A mostly helical surface that mixes greasy side chains with polar and charged ones poses a chemical problem: a binder must cover the greasy parts without leaving buried polar groups unpaired. Here the surface belongs to a YppF-like protein from Thermoactinomycetaceae, possibly one domain of it, and the binder is a nanobody. Every structure and effect below is predicted; none is measured.

Target: MPYNFPTYQAYLERYKMFWSEEGDGRPPLLSEQEFQQSFQLLRDSYQTYQDMIDQGMEDQAAHYYMNVIHFLENKLAIADGYDNFIEGRL

Starting nanobody: EVQLVESGGGVVQPGGSLRLSCAASGSSISLYDVAWYRQAPGKQRELVALISRSGLIVSADSVKGRFTISRVNAKDTVYLQMNSLRPEDTALYYCYMWRLAGGEFSYYWGQGTLVTVSS

Here is the predicted structure of the unmutated complex.
């Protein structure tokens, strides 16, 4: 399940704007379907990260962020990070 | 003891193909998300492709359309099919798997398999 409608649509729209402004005339690297799949992975990864933080596993959470989450954020052109991503905290 | 063993590396000419295997023992690979990483001499380690437990796939831009990650849980193995190989793909390739279950984060690295692309 998506976390909520504003979060996914906002990130998709920002990704499309990124390529219209920053892509230097290049087409977007991800189709909308590929974006949706990668976004689902990022949401799952943020939930895993949150679970680790909730259980006091700070070193492991940092390791996971560095090795997995950063890759997904870069693929999706997302710079907000975990703290701004969790709906209900915004 | 949980272990990951990579195989399938070797020397290949530009334009060639290789298939890498990552075999898990001591646990079922179906419980894990899995990724292939590579590290070339003098470069930072980079994630190449990732496949989740549910089959979702993401690949690095540099290999999109050329490399395909897949999993066969019945064989406890994840594969990386590498096509249209280029000299810049030369690296040590290793697999990484992880899971969070019951308040425990587990992760494992293989020792790597060398891929050399040269004429």
């Amino acid at each position: 399940m998506p976390y909520n409608f504003p979060t996914y649509q906002a990130y998709l729209e920002r990704y499309k704007m990124f390529w219209s402004e920053e892509g230097d005339g290049r087409p977007p690297l991800l189709s909308e379907q590929e974006f949706q799949q990668s976004f689902q992975l990022l949401r799952d990864s943020y939930q895993t990260y949150q679970d680790m933080i909730d259980q006091g596993m700070e070193d492991q959470a940092a390791h996971y962020y560095m090795n997995v989450i950063h890759f997904l954020e870069n693929k999706l052109a997302i710079a907000d990070g975990y703290d701004n991503f969790i709906e209900g905290r915004l | 003891e949980v272990q990951l063993v990579e195989s399938g590396g070797g020397v290949v000419q530009p334009g060639g193909s290789l298939r890498l295997s990552c075999a898990a023992s001591g646990s079922s690979i179906s419980l894990y998300d899995v990724a292939w990483y590579r590290q070339a001499p003098g470069k930072q380690r980079e994630l190449v492709a990732l496949i989740s437990r549910s089959g979702l796939i993401v690949s690095a831009d540099s290999v999109k359309g050329r490399f395909t990650i897949s999993r066969v849980n019945a064989k406890d193995t994840v594969y990386l099919q590498m096509n249209s190989l280029r000299p810049e793909d030369t690296a040590l390739y290793y697999c990484y798997m992880w899971r969070l279950a019951g308040g425990e984060f587990s992760y494992y690295w293989g020792q790597g398999t060398l891929v050399t692309v040269s004429s």

Numbering runs sequentially along each chain, not by an antibody scheme. Mutations are always in the binder, and each candidate is compared with the template, the best design so far.

## Candidate 1

Would L50→N/E104→D likely compromise the binder's hold on the target?

Result: Yes, the predicted hold is far weaker, and no reliable pose emerges. Binder L50, in CDR2, rests against target L41, while binder E104, in CDR3, only grazes target M57. A polar amide facing leucine is the likelier culprit, though the mutations are not separated.

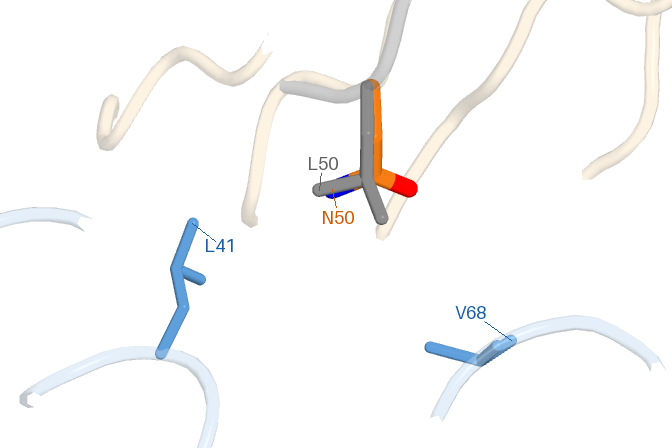
L50→N overlaid on the template's pose near target L41 and V68, with the old side chain gray, the new one orange and target residues blue. The close-ups each come from a single predicted structure, whose polar contacts are dashed; the text goes by what most predictions agree on, which may be fewer bonds.

## Candidate 2

Which bin fits I57→T/G102→S: stronger binder, weaker binder or no change?

Result: Stronger, as predicted, and this becomes the template. Neither original residue has a steady contact. Binder T57 now brushes target Q37 and L41, while binder S102 stays clear. The backbone of binder G103 gains a hydrogen bond to target Q55, and binder V58 leaves target S38. The benefit may come from how the loops settle.

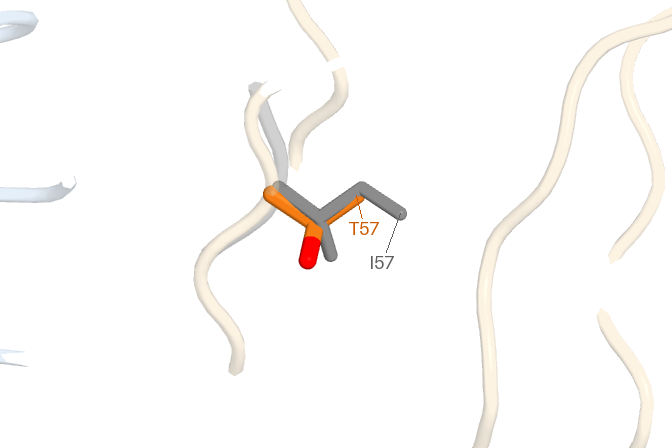
Close-up of I57→T, with no target residue near enough to draw.

## Candidate 3

Is V58→A/E104→R/S106→D an improvement or a regression in binding?

Result: A predicted improvement, carried forward. Binder V58 touches target L41, F71 and K75; alanine keeps only K75. However, binder L50 gains target F71, binder L100 gains target M57, and the backbone of binder T57 hydrogen-bonds to target Q37. A smaller side chain may let CDR2 sit closer. Binder R104 grazes target Q55 and M57 as glutamate did, and position 106 stays out of contact.

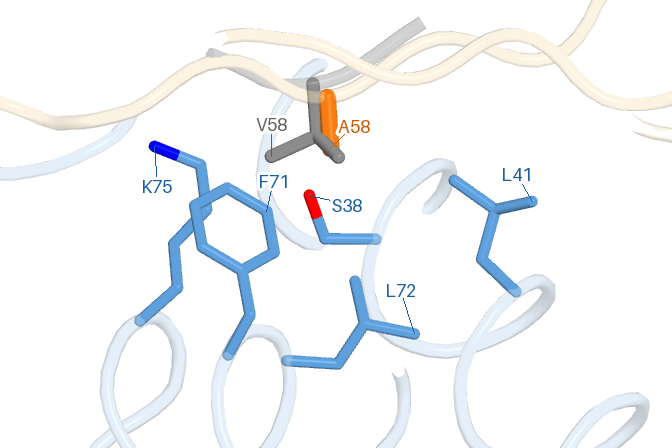
V58→A beside target S38, L41, F71, L72 and K75.

## Candidate 4

Say we introduce L56→F/L100→R. Gain, loss or no real change?

Result: A large predicted loss, with no dependable pose. In the template, binder L56 lies against target Q37, Q40 and L41, and binder L100 against target T48, D51, M52 and M57. Arginine could in principle pair with that aspartate, but its charge probably suits the methionines poorly. Phenylalanine may also be too bulky.

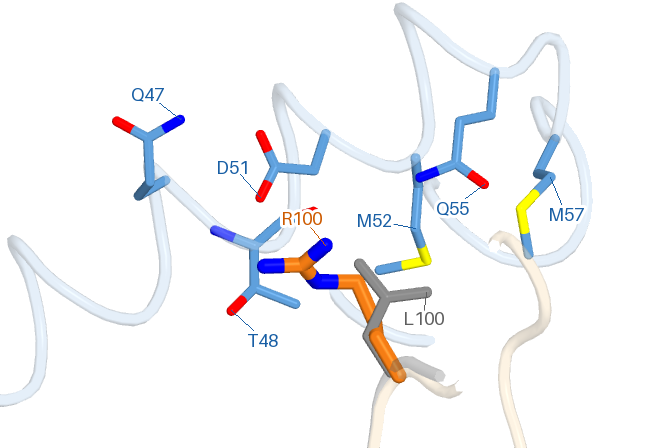
L100→R overlaid on the template's pose near target T48, D51, M52 and M57.

## Candidate 5

Should we expect Y96→L/F105→W/Y107→L to boost binding?

Result: No, expect a steep decline. Binder W105 keeps phenylalanine's contacts with target M52, Q60 and Y64 and adds M57. Binder position 96 loses a faint touch on target H63, and 107 remains unengaged. In CDR2, binder L50 leaves target L41 and F71, and the bond from binder T57 to target Q37 breaks. The larger ring may tilt the nanobody.

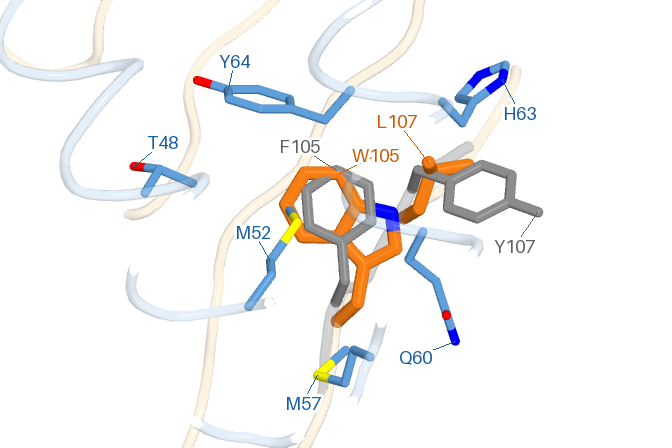
F105→W/Y107→L near target M52, M57, Q60, H63 and Y64.

## Candidate 6

Is L100→I/F105→W likely to loosen the binder's hold?

Result: Yes, severely by prediction, and the pose becomes uncertain. Both original residues lean on target M52. The replacements remain hydrophobic, so shape is the probable issue: isoleucine branches nearer the backbone, and tryptophan needs more room.

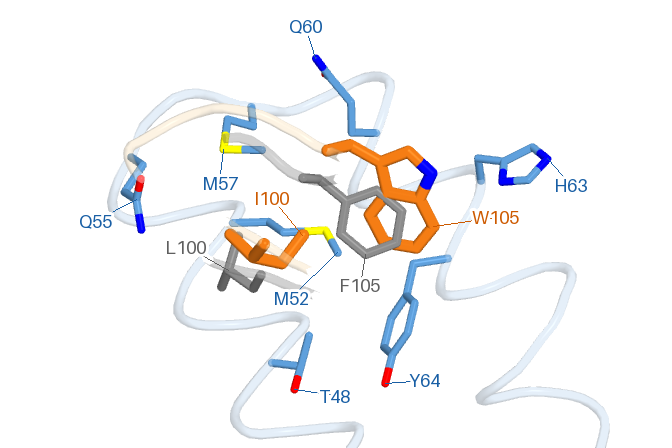
L100→I/F105→W near target T48, M52, M57, Q60 and Y64.

## Candidate 7

Sort S52→W/L56→W/G103→Y: stronger, weaker or unchanged?

Result: Much weaker in the model, with no convincing placement. In the template, binder S52 skims target L41, binder L56 already covers it, and binder G103 bonds through its backbone to target Q55. Large aromatic rings may simply not fit here.

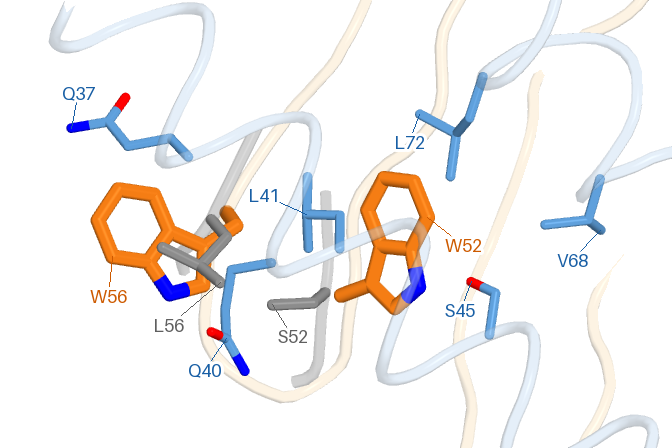
L56→W/S52→W near target Q37, Q40, L41 and S45.

## Candidate 8

Does A58→G/S102→L mark an improvement or a regression?

Result: A large predicted regression, without a trustworthy pose. Glycine removes the methyl group that binder A58 sets against target K75, and may make the backbone too flexible. Leucine puts a greasy group where binder S102 just reaches polar target Q55. Either could be responsible.

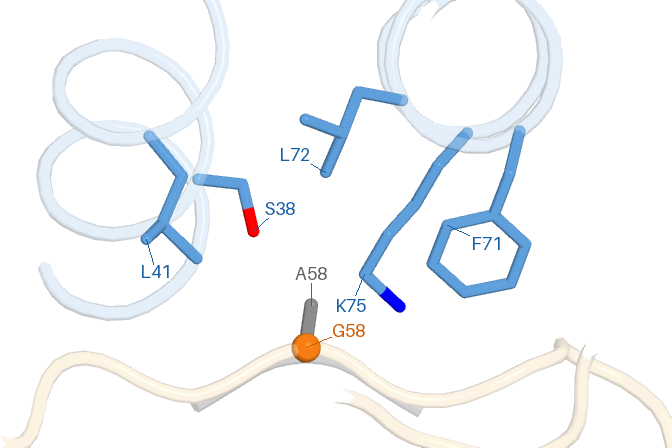
A58→G beside target L41, F71, L72 and K75.

## Candidate 9

Suppose we make S52→M/G103→F. Gain, loss or no real change?

Result: A heavy computed loss. Binder M52 packs against target L41, which serine only skimmed, and binder F103 keeps the backbone bond to target Q55. Yet binder L50 loses target L41, and binder T57 loses its bond to target Q37. Methionine may displace a better-fitting neighbor.

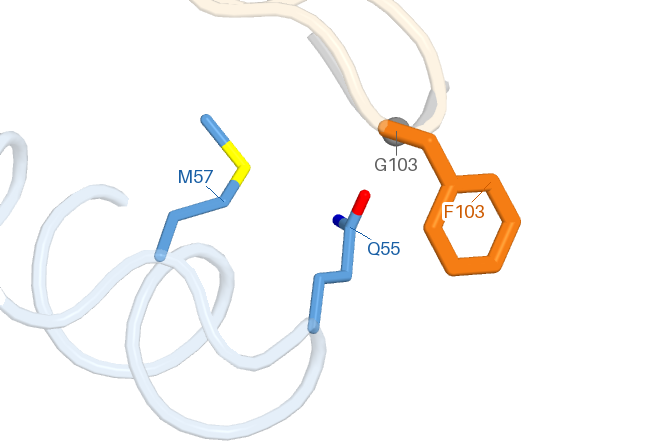
G103→F beside target Q55 and M57.

## Candidate 10

Can we expect a boost from L50→F/T57→S?

Result: No, a sharp decline is predicted, and no pose is well supported. Binder L50 nestles among target L41, F71 and L72, where a rigid ring may not fit. Binder T57 bonds to target Q37 through its backbone, which serine could also do, so suspicion falls more on position 50.

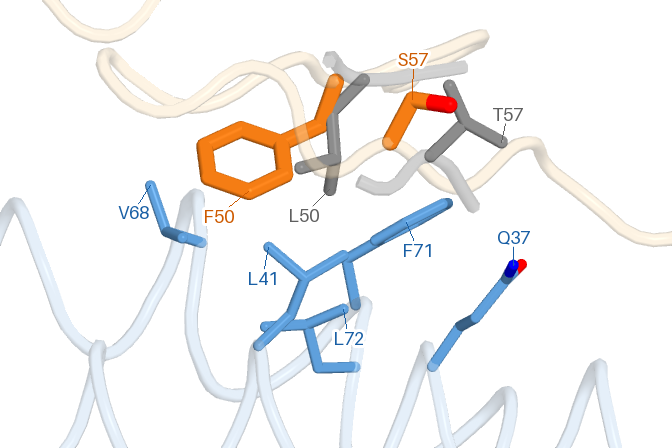
L50→F/T57→S near target Q37, L41, F71 and L72.

## Candidate 11

Would L50→K/A58→G/L100→K likely weaken the hold?

Result: Yes, the modelled hold is far weaker, with no settled pose. Lysines replace the binder leucines that cover target L41, F71 and L72 in one patch and M52 and M57 in the other. Shedding water from these charges is probably costly, and glycine again removes the methyl facing target K75.

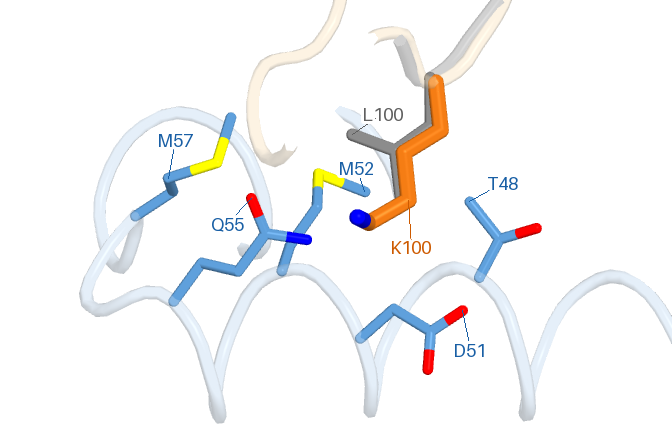
L100→K overlaid on the template's pose near target T48, D51, M52 and M57.

## Candidate 12

Where does A58→P/S59→D/F105→V belong: stronger, weaker or unchanged?

Result: Far weaker by prediction, and the placement is unresolved. Binder A58 packs against target K75, and the backbone of binder S59 hydrogen-bonds to it. Proline may distort this stretch, whatever attraction aspartate offers. Valine also removes the ring lying against target M52, Q60 and Y64.

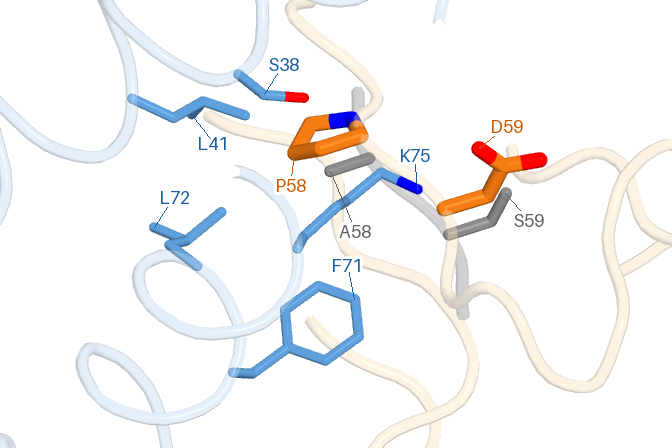
A58→P/S59→D overlaid on the template's pose near target F71, L72 and K75.

## Candidate 13

Is T57→W/Y96→Q/R104→L an improvement or a regression?

Result: Neither; predicted binding is on par, so the template stays. Binder W57 keeps the backbone bond to target Q37, binder L104 still grazes target Q55 and M57, and binder Q96 gives up a faint touch on target H63. Binder K64 gains target L30, while binder Y37 loses its bond to target N67 and binder F105 leaves target Y64. The mutated side chains seem peripheral, though their effects could cancel.

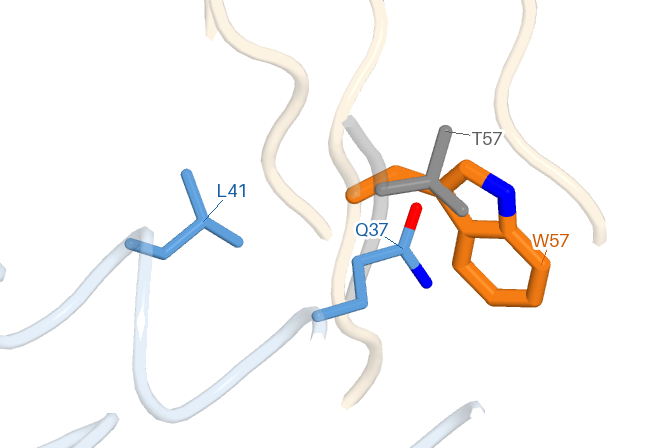
T57→W beside target Q37 and L41.

## Candidate 14

Say we build in I29→L/Y107→E. Gain, loss or no real change?

Result: A predicted gain, giving a new template. Binder position 29, in CDR1, has no steady contact either way. Binder E107 brushes target Q60, which tyrosine did not, and the backbone of binder F105 gains a hydrogen bond to that glutamine. Binder D61 loses contact with target P27. Glutamate may suit this polar edge, but neither mutation is tested alone.

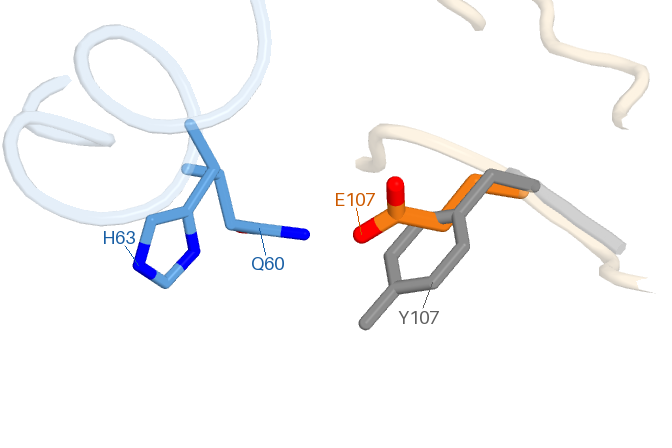
Y107→E near target Q60 and H63.

## Candidate 15

Should we expect S59→Q/F105→V to strengthen binding?

Result: No, expect a decline. Binder Q59 retains the backbone bond to target K75. Binder V105 touches target M57 and Q60 but loses M52, Y64 and the bond to Q60, probably for lack of reach. Binder L100 also leaves target T48, and binder Y37 loses its bond to target N67. New contacts from binder A60 and K64 to target F71 and L30, respectively, apparently do not compensate.

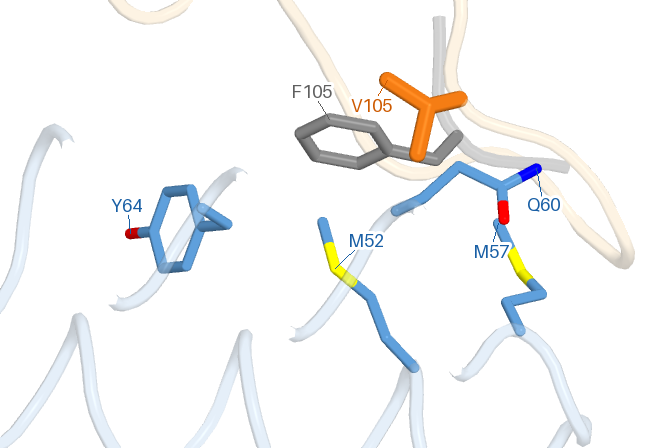
F105→V among target M52, M57, Q60 and Y64.

## Candidate 16

Would L100→A/F105→M likely compromise the hold?

Result: Yes, the predicted hold weakens greatly. Binder A100 only grazes target M52, abandoning T48, D51 and M57. Binder M105 reaches target M52 and M57 but loses Q60 and Y64. Binder K64 also drops its bond to target L29, while binder D61 regains target P27. The patch is probably left underfilled.

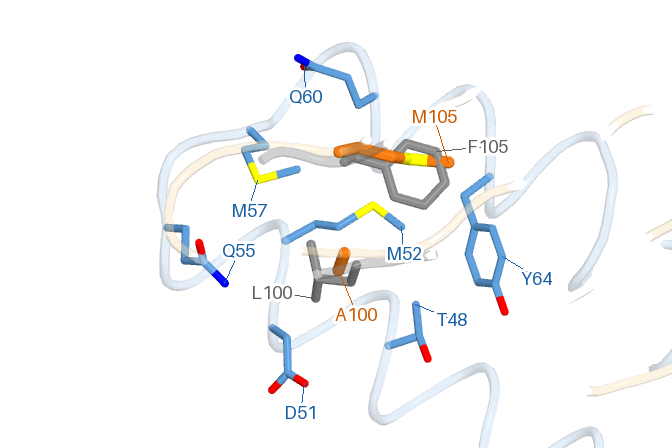
L100→A/F105→M near target T48, D51, M52, M57, Q60 and Y64.

## The resulting design

Candidate 14 is the best overall, carrying I29→L/I57→T/V58→A/G102→S/E104→R/S106→D/Y107→E. Its predicted binding is far better than the starting design's, with moderate confidence in the interface.

Final nanobody: EVQLVESGGGVVQPGGSLRLSCAASGSSLSLYDVAWYRQAPGKQRELVALISRSGLTASADSVKGRFTISRVNAKDTVYLQMNSLRPEDTALYYCYMWRLASGRFDEYWGQGTLVTVSS

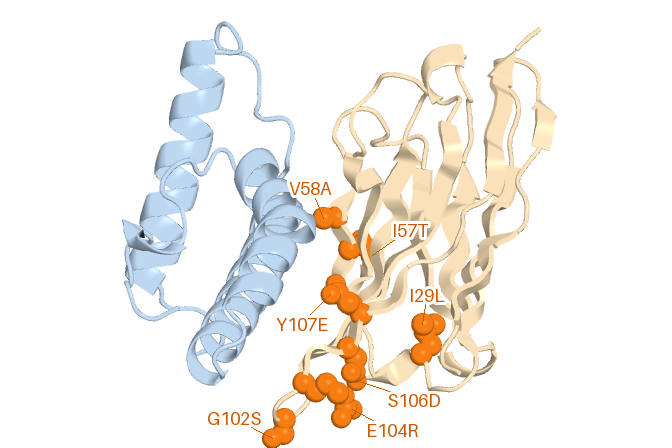
The final complex, with the target pale blue, the binder pale orange and side chains that differ from the start as orange spheres.

## What this target wants

The predictions favor close-fitting hydrophobic side chains on two patches. Around target L41, F71 and L72, that means binder leucines at 47, 50 and 56, with a small alanine at 58 against target K75. Around target M52, M57, Y64 and V68, it means binder W98, L100 and F105.

Polar links frame these patches. The backbones of binder 57, 59, 103 and 105 bond to target Q37, K75, Q55 and Q60, respectively. In the framework, binder D61 and K64 form salt bridges with target K75 and E34, and binder Y37 bonds to the backbone of target N67.

Predicted gains come with changes around the edges, and binder positions 57, 96 and 104 appear tolerant. Because mutations always arrive in groups, individual verdicts remain inferences. With that caution, the predictions argue against polar or charged residues at binder 50 and 100, extra bulk at 50, 52, 56 and 103, glycine or proline at 58, and reshaping L100 or F105.